The starting design was an 82-residue helical minibinder, modelled with its first two helices against ATP synthase subunit delta from Clostridia. Nothing here was tested for binding, and all structures and outcomes are computed predictions.

Target sequence: MTEQARLYGTVLYELKVPEKMVRETGRIFQENPELKAVLDDPTLQETKKEAIIGKIWKEPDFSSTMVHFLKKACEEGCIGQMEDMIKVWEKCLLDGAGILSASLFYVTRPDEEQLAGILEFLCREYKKKDVQLEMAAAPELMGGFVLKTGDVEYDYSLKGQLERLFQTAGR

Starting design: QREEEEFEKALYRVPMVRRLRRVLRKLRERLKAVEKRAGDDDEGSEEKRREAARLKRKIKILAILIAALTDDPEIQELLRAI

Predicted structure:
């Protein structure tokens, strides 16, 4: 992710564009990869790129603030990084709401009591109000789970325990 | 110079327009198939309406892109119809 995408994603958040508009913008780019290719074309005049934006992002579905942001990103040659900008925007949104973003990788799906304990631990450890927890099966762990929160990883897997044992034994 | 720049622009745009037209053709064929089946079924009609609407939106976006890259009366007519 570039520094430019970080800057523009943060600005998008600070502009207070409604969440629905930002997510729909992301969907438009994701579902129409040709749009990115055309807007990134250096041989197409900026006035034509801005006209394309104005024809796709129309009021009342999109605010003038959203349209101006897209036109500015296009003028600066970074509109092709829109997906990364929206990731940054979403992180800002979650941080402002006091919500932690985390991922849980497991072998056996945790029951409700186990999940409640994981969520309570995360809220307490990071002083957050709530957690948006993404869950995925990871049978390669052989047992237990791995919990990831940004840069921090909590490895309670059997795979991780065996790796630590072999590292100690090899000394 | 200017002639070299115009040649390079044409080399870039001709393949782009071909790609856009190819995708547009496939989407229009898919839309036609969806609309043909919609006349036969009352239970699936809402799902078919949603798919047709999604395809029409994609077709409109592609037509807008092609119109920005070339003058094409057929594309202008398509945009008026959708």
């Amino acid at each position: 992710m570039t520094e430019q995408a970080r800057l523009y994603g943060t600005v998008l958040y600070e502009l207070k564009v409604p969440e629905k508009m930002v997510r729909e913008t992301g969907r438009i780019f994701q579902e129409n990869p040709e749009l990115k290719a055309v807007l990134d074309d250096p041989t197409l005049q900026e006035t034509k790129k801005e006209a394309i934006i104005g024809k796709i992002w129309k009021e009342p579905d999109f605010s003038s603030t959203m349209v101006h942001f897209l036109k500015k990103a296009c003028e600066e040659g970074c509109i092709g990084q829109m997906e990364d900008m929206i990731k940054v925007w979403e992180k800002c949104l979650l941080d402002g709401a006091g919500i932690l973003s985390a991922s849980l990788f497991y072998v056996t799906r945790p029951d409700e009591e186990q999940l409640a304990g994981i969520l309570e631990f995360l809220c307490r450890e990071y002083k957050k109000k709530d957690v948006q927890l993404e869950m995925a099966a990871a049978p390669e762990l052989m047992g237990g789970f791995v919990l990831k929160t940004g840069d921090v990883e909590y490895d309670y897997s059997l795979k991780g325990q065996l790796e630590r044992l072999f590292q100690t034994a090899g000394r | 110079q200017r002639e070299e720049e115009e040649f390079e622009k044409a080399l870039y745009r001709v393949p782009m327009v071909r790609r856009l037209r190819r995708v547009l053709r496939k989407l229009r064929e898919r839309l036609k198939a969806v609309e043909k089946r919609a006349g036969d079924d009352d239970e699936g009609s809402e799902e078919k309406r949603r798919e047709a609407a999604r395809l029409k939106r994609k077709i409109k976006i592609l037509a807008i892109l092609i119109a920005a890259l070339t003058d094409d009366p057929e594309i202008q007519e398509l945009l008026r119809a959708i």

Binder helix 2 laid I61, I64, L65, A68 and L69 along a largely hydrophobic patch formed by the target's L35, V38, L44, I52 and I56, while the binder's K58 hydrogen-bonded to the backbone of target E31. Helix 1 ran alongside, with K9, Y12 and R13 on the target's D41–L44 loop and M16, L20 and V23 on its E34–V38 stretch. Each mutant was built on the best design so far, called the template, and compared with it. Substitutions always refer to the binder.

The first mutant, D72N, was predicted to be helpful and became the template. Neither side chain at this loop position kept a steady contact with the target. Elsewhere, binder D71 gained a salt bridge to target K48 and binder M16 lost touch with target A37. Removing a negative charge may have let the loop settle differently, but any benefit appeared to be indirect.

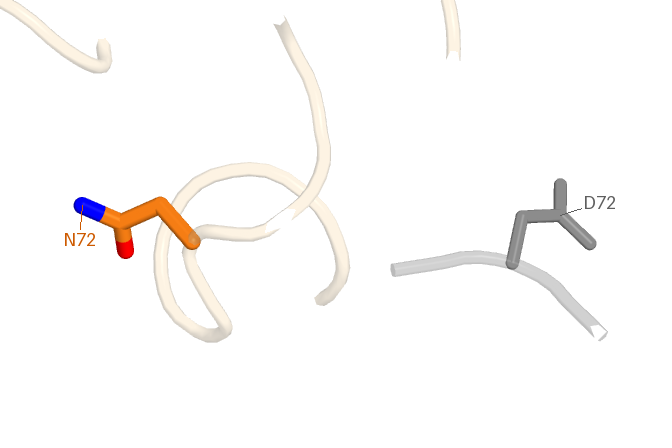
D72N, with the old binder laid onto the new pose, the old side chain gray and the new one orange; target residues, blue in close-ups, are too distant to appear here. Throughout, dashed lines are the polar contacts of just the one model drawn; the text counts only contacts that most of the models share.

I64Y with D71Q was predicted to be very harmful. Binder I64 had rested against target I52 and K55, and D71 had paired with target K48, but the mutant could not be placed reliably. The larger ring may have crowded the interface, or the lost charge may have mattered; the two could not be separated.

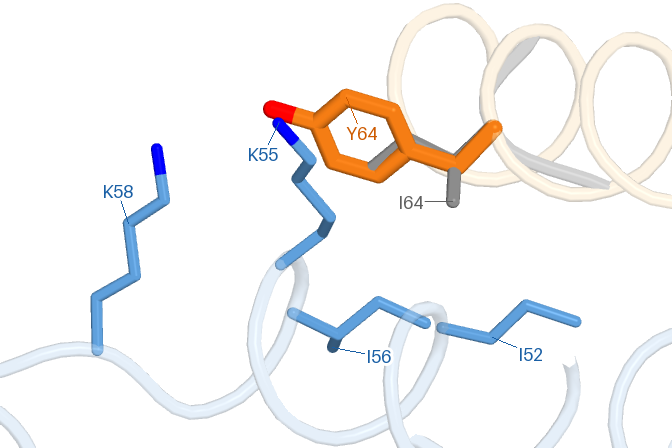
I64Y beside target I52, K55, I56 and K58.

A68V alone was also predicted to do great harm, leaving no dependable model of the complex. The alanine on helix 2 had sat against target I52. Valine adds only two methyl groups, which suggests that the helices approached too closely here to admit a branched side chain.

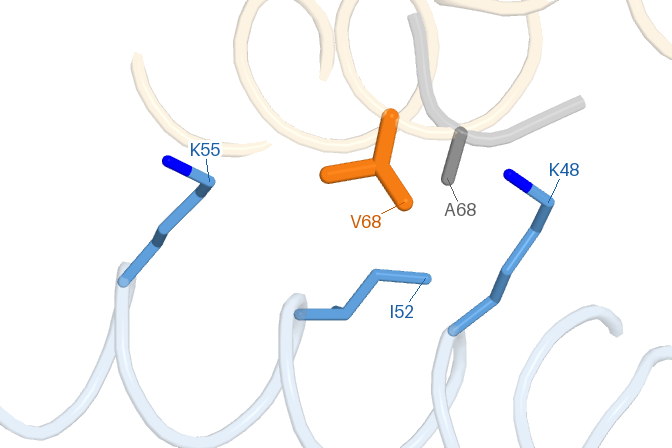
A68V with target K48, I52 and K55.

Y12H, K58R and L65M together were predicted to be helpful, and all were carried forward. Binder Y12 had leaned on target T43 in the template, and histidine kept that contact while hydrogen-bonding to D41 and T43. R58 retained the bond to the backbone of target E31 and added a salt bridge to E34, a natural partner for arginine. M65 touched the same target residues as leucine: E34, L35, V38 and I52. Binder M16 and R57 picked up target D41 and I28 respectively, while K9 loosened from T43 and R13 lost its bond to that residue's backbone. The new polar contacts offered a plausible explanation, though no substitution could be credited alone.

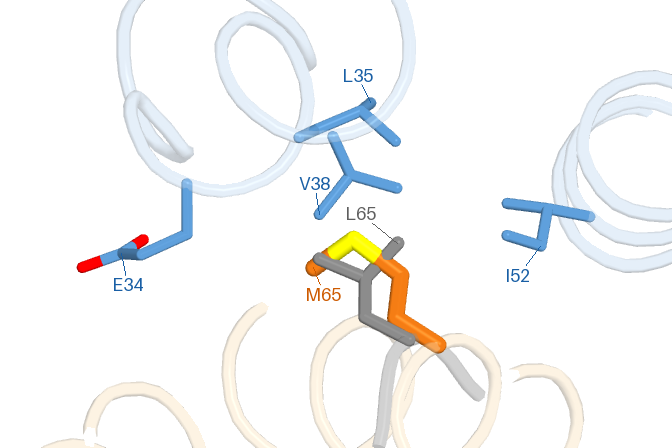
L65M among target E34, L35, V38 and I52.

Combining R54P with R58L was predicted to be severely harmful, and the binding mode became uncertain. Both binder arginines had engaged target E31, and R58 had also paired with E34. Leucine can make neither a salt bridge nor a side-chain hydrogen bond, and proline tends to break a helix, so either could have been responsible.

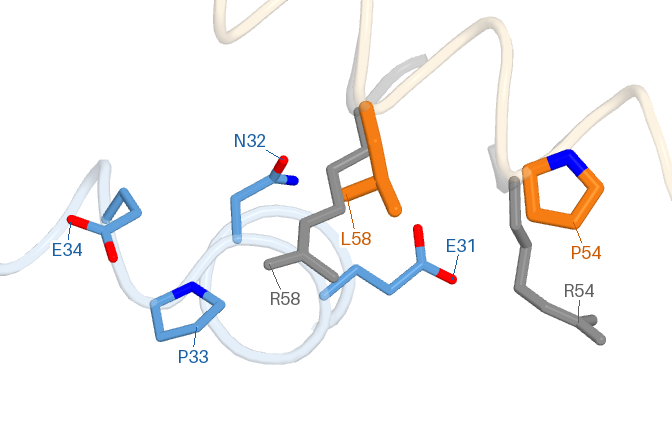
R58L and R54P near target E31, N32, P33 and E34.

The mutant carrying R13H and L69I was predicted to be helpful and took over as the template. Binder R13 had lain on target L44, close to the like charge of K48. The mostly neutral histidine stayed on L44 and hydrogen-bonded to T43. On helix 2, I69 touched target V38 as well as the L44 that leucine had reached. Less repulsion and closer packing may both have contributed, even though binder R57 left target I28 and the salt bridge from D71 to target K48 disappeared.

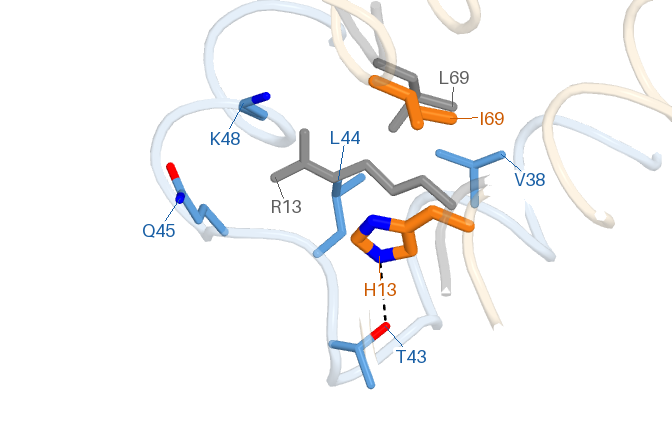
R13H and L69I with target V38, T43, L44, Q45 and K48.

For K9Q, I64Y and M65F together, the predicted effect was strongly harmful, with no trustworthy placement of the binder. Binder K9 had only grazed target T43, whereas I64 and M65 had met around target I52 in the middle of the interface. Two rigid rings in that space seemed a likelier cause than the peripheral glutamine, though none was tried alone.

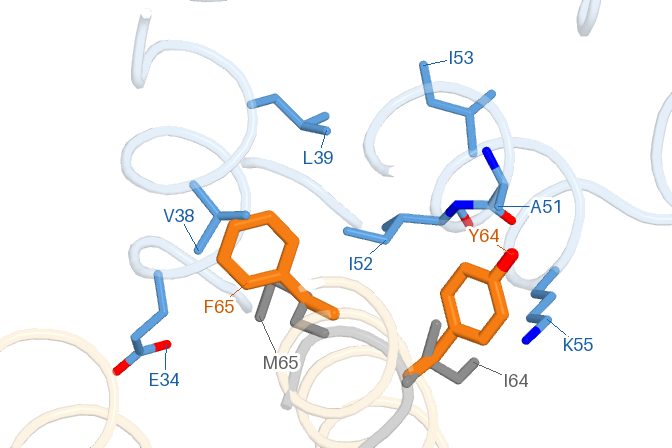
M65F and I64Y laid onto the template's pose, with target E34, V38, L39, A51, I52, I53 and K55.

E29A was predicted to be harmless but brought no clear gain, so the template stayed. This helix 1 position had no lasting target contact as either residue, and a new contact between binder I61 and target L35 made no evident difference.

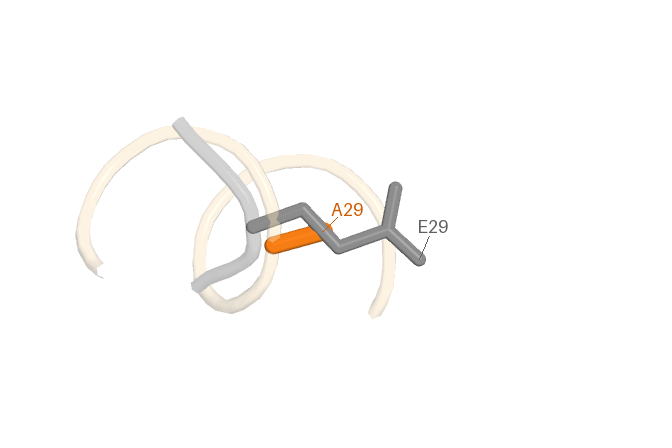
E29A, with no target residue near enough to be drawn.

Pairing I64N with M65Y was predicted to be very harmful. The contacts of binder I64 with target I52 and K55, and of M65 with the patch around V38, gave way to an unreliable model. Asparagine offers little hydrophobic surface and suits helices poorly, while tyrosine brings bulk and a hydroxyl that is costly to bury; either might explain the result.

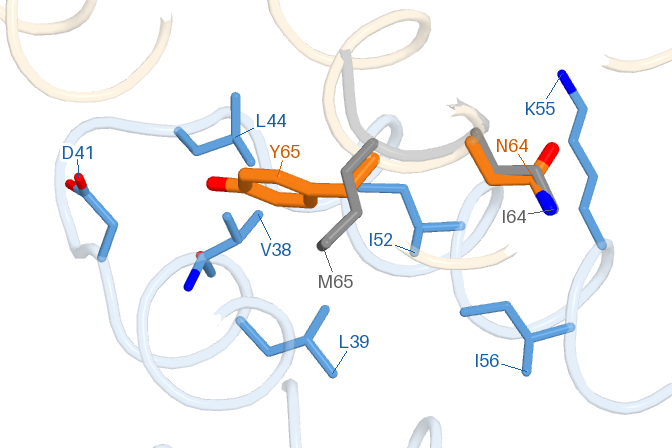
M65Y and I64N laid onto the template's pose, with target V38, L39, D41, L44, I52, K55 and I56.

R54H came out as harmless in the prediction, about level with the template, and was not kept. Histidine lay against target E31 as arginine had, suggesting that this helix 2 position did not require a full positive charge.

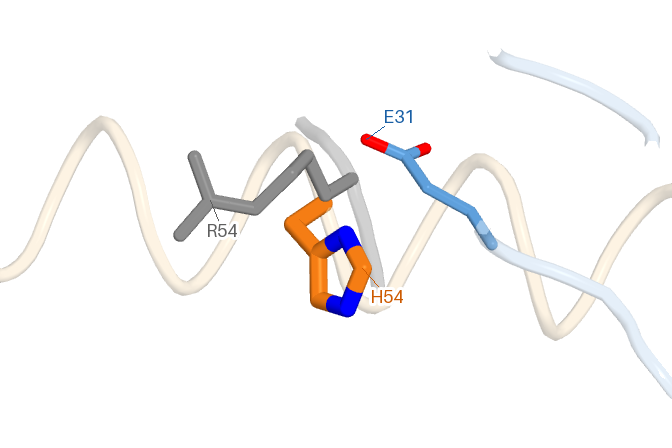
R54H next to target E31.

Great harm was predicted for K9W, I61K and A68L combined, which yielded no convincing complex. Binder K9 had been marginal at target T43, but I61 had covered target N32 and I56, and A68 had touched I52 while bonding through its backbone to K48. Lysine put a charge on a largely hydrophobic surface, and leucine enlarged a position that had already resisted valine. Both were plausible causes, and tryptophan's share was unknown.

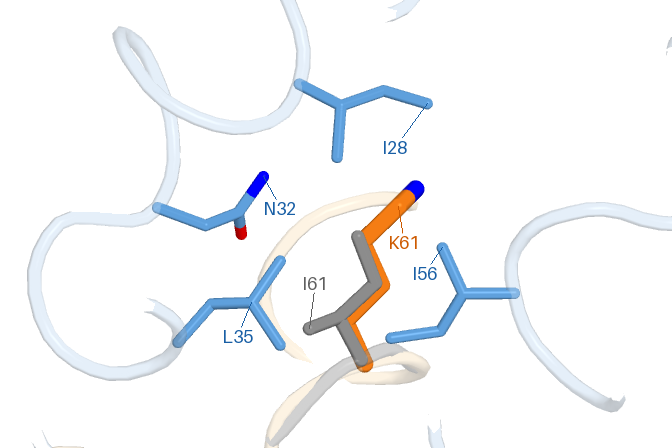
I61K with target I28, N32, L35 and I56.

M65R by itself was predicted to be highly harmful, and the binder no longer had a well-defined position. Methionine had filled the space among target E34, L35, V38 and I52. Despite the nearby glutamate, burying a charge among those hydrophobic side chains probably cost too much.

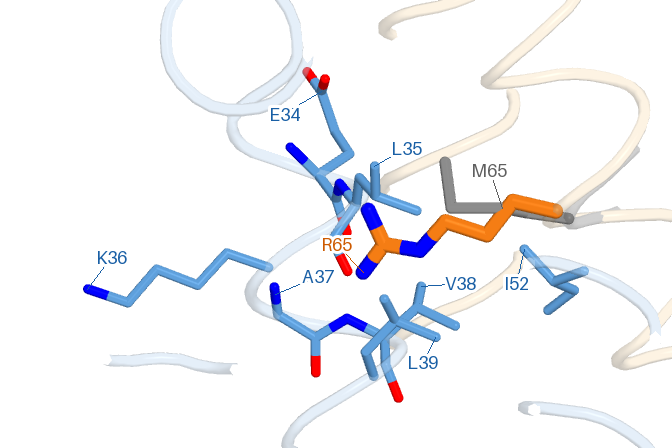
M65R laid onto the template's pose, with target E34, L35, K36, A37, V38, L39 and I52.

The prediction for V23I was harmless, without enough benefit to replace the template. The longer side chain on helix 1 made firmer contact with target E34, which valine had only brushed, while binder I69 lost target V38. More hydrophobic surface against a glutamate apparently offered little.

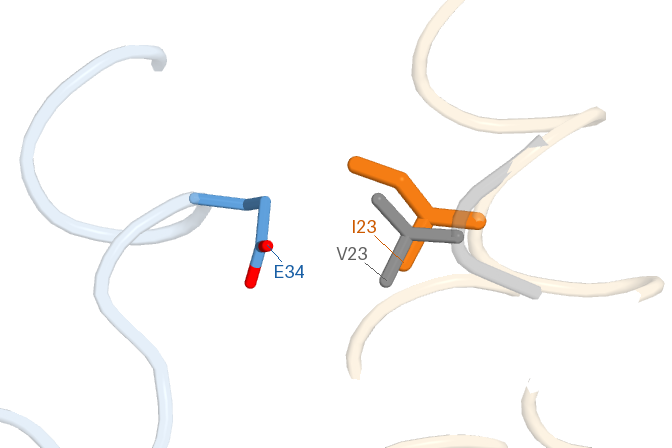
V23I beside target E34.

I75V was predicted to be helpful and was retained. Neither residue at this helix 3 position touched the target consistently, so the contacts did not explain the gain.

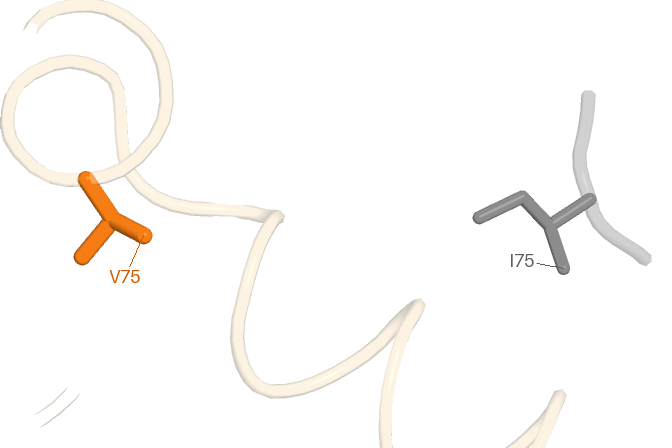
I75V, with the old binder laid onto the new pose and no target residue in drawing range.

K9I, L27A and K32A, all on helix 1, were jointly predicted to be helpful and entered the template. I9 settled onto target T43, which lysine had scarcely reached, plausibly meeting the threonine's methyl group. Binder positions 27 and 32 had no steady target contact before or after, although alanine favors helices. Binder R57 regained target I28, and H12 no longer packed against target T43. The gain could only be assigned to the group.

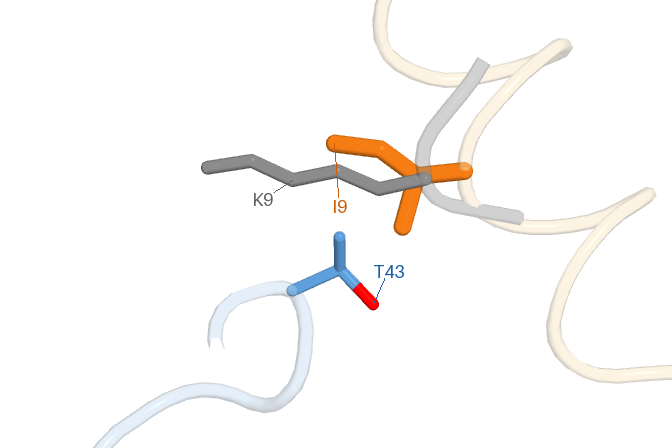
K9I against target T43.

That template was the best design overall, with a confidently modelled interface and a large predicted improvement over the start. It carried K9I, Y12H, R13H, L27A, K32A, K58R, L65M, L69I, D72N and I75V.

Final design: QREEEEFEIALHHVPMVRRLRRVLRKARERLAAVEKRAGDDDEGSEEKRREAARLKRRIKILAIMIAAITDNPEVQELLRAI

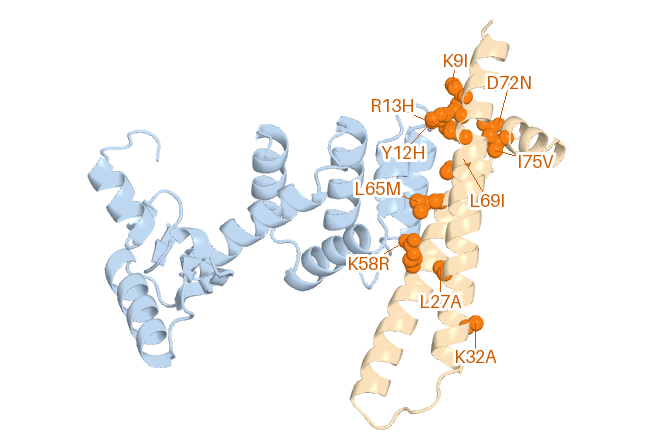
The final complex, with the target pale blue, the binder pale orange and side chains that differ from the start as orange spheres.

Against this target, the predictions favored an aliphatic face on binder helix 2, covering target L35, V38, L44, I52 and I56. That meant isoleucine at 61 and 64, methionine or leucine at 65, alanine at 68 and isoleucine or leucine at 69. Beside this core, they favored binder R57 and R58 facing the acidic rim of target E24, E31 and E34. On helix 1, the preferred set was H12 and H13 hydrogen-bonding to target D41 and T43, with I9 against T43, although each arrived with other substitutions. The clearest things to avoid were a larger side chain at binder position 68 and a positive charge at 65. Aromatics at 64 or 65, asparagine at 64, lysine at 61, proline at 54 and leucine at 58 also looked risky, but were seen only in combinations.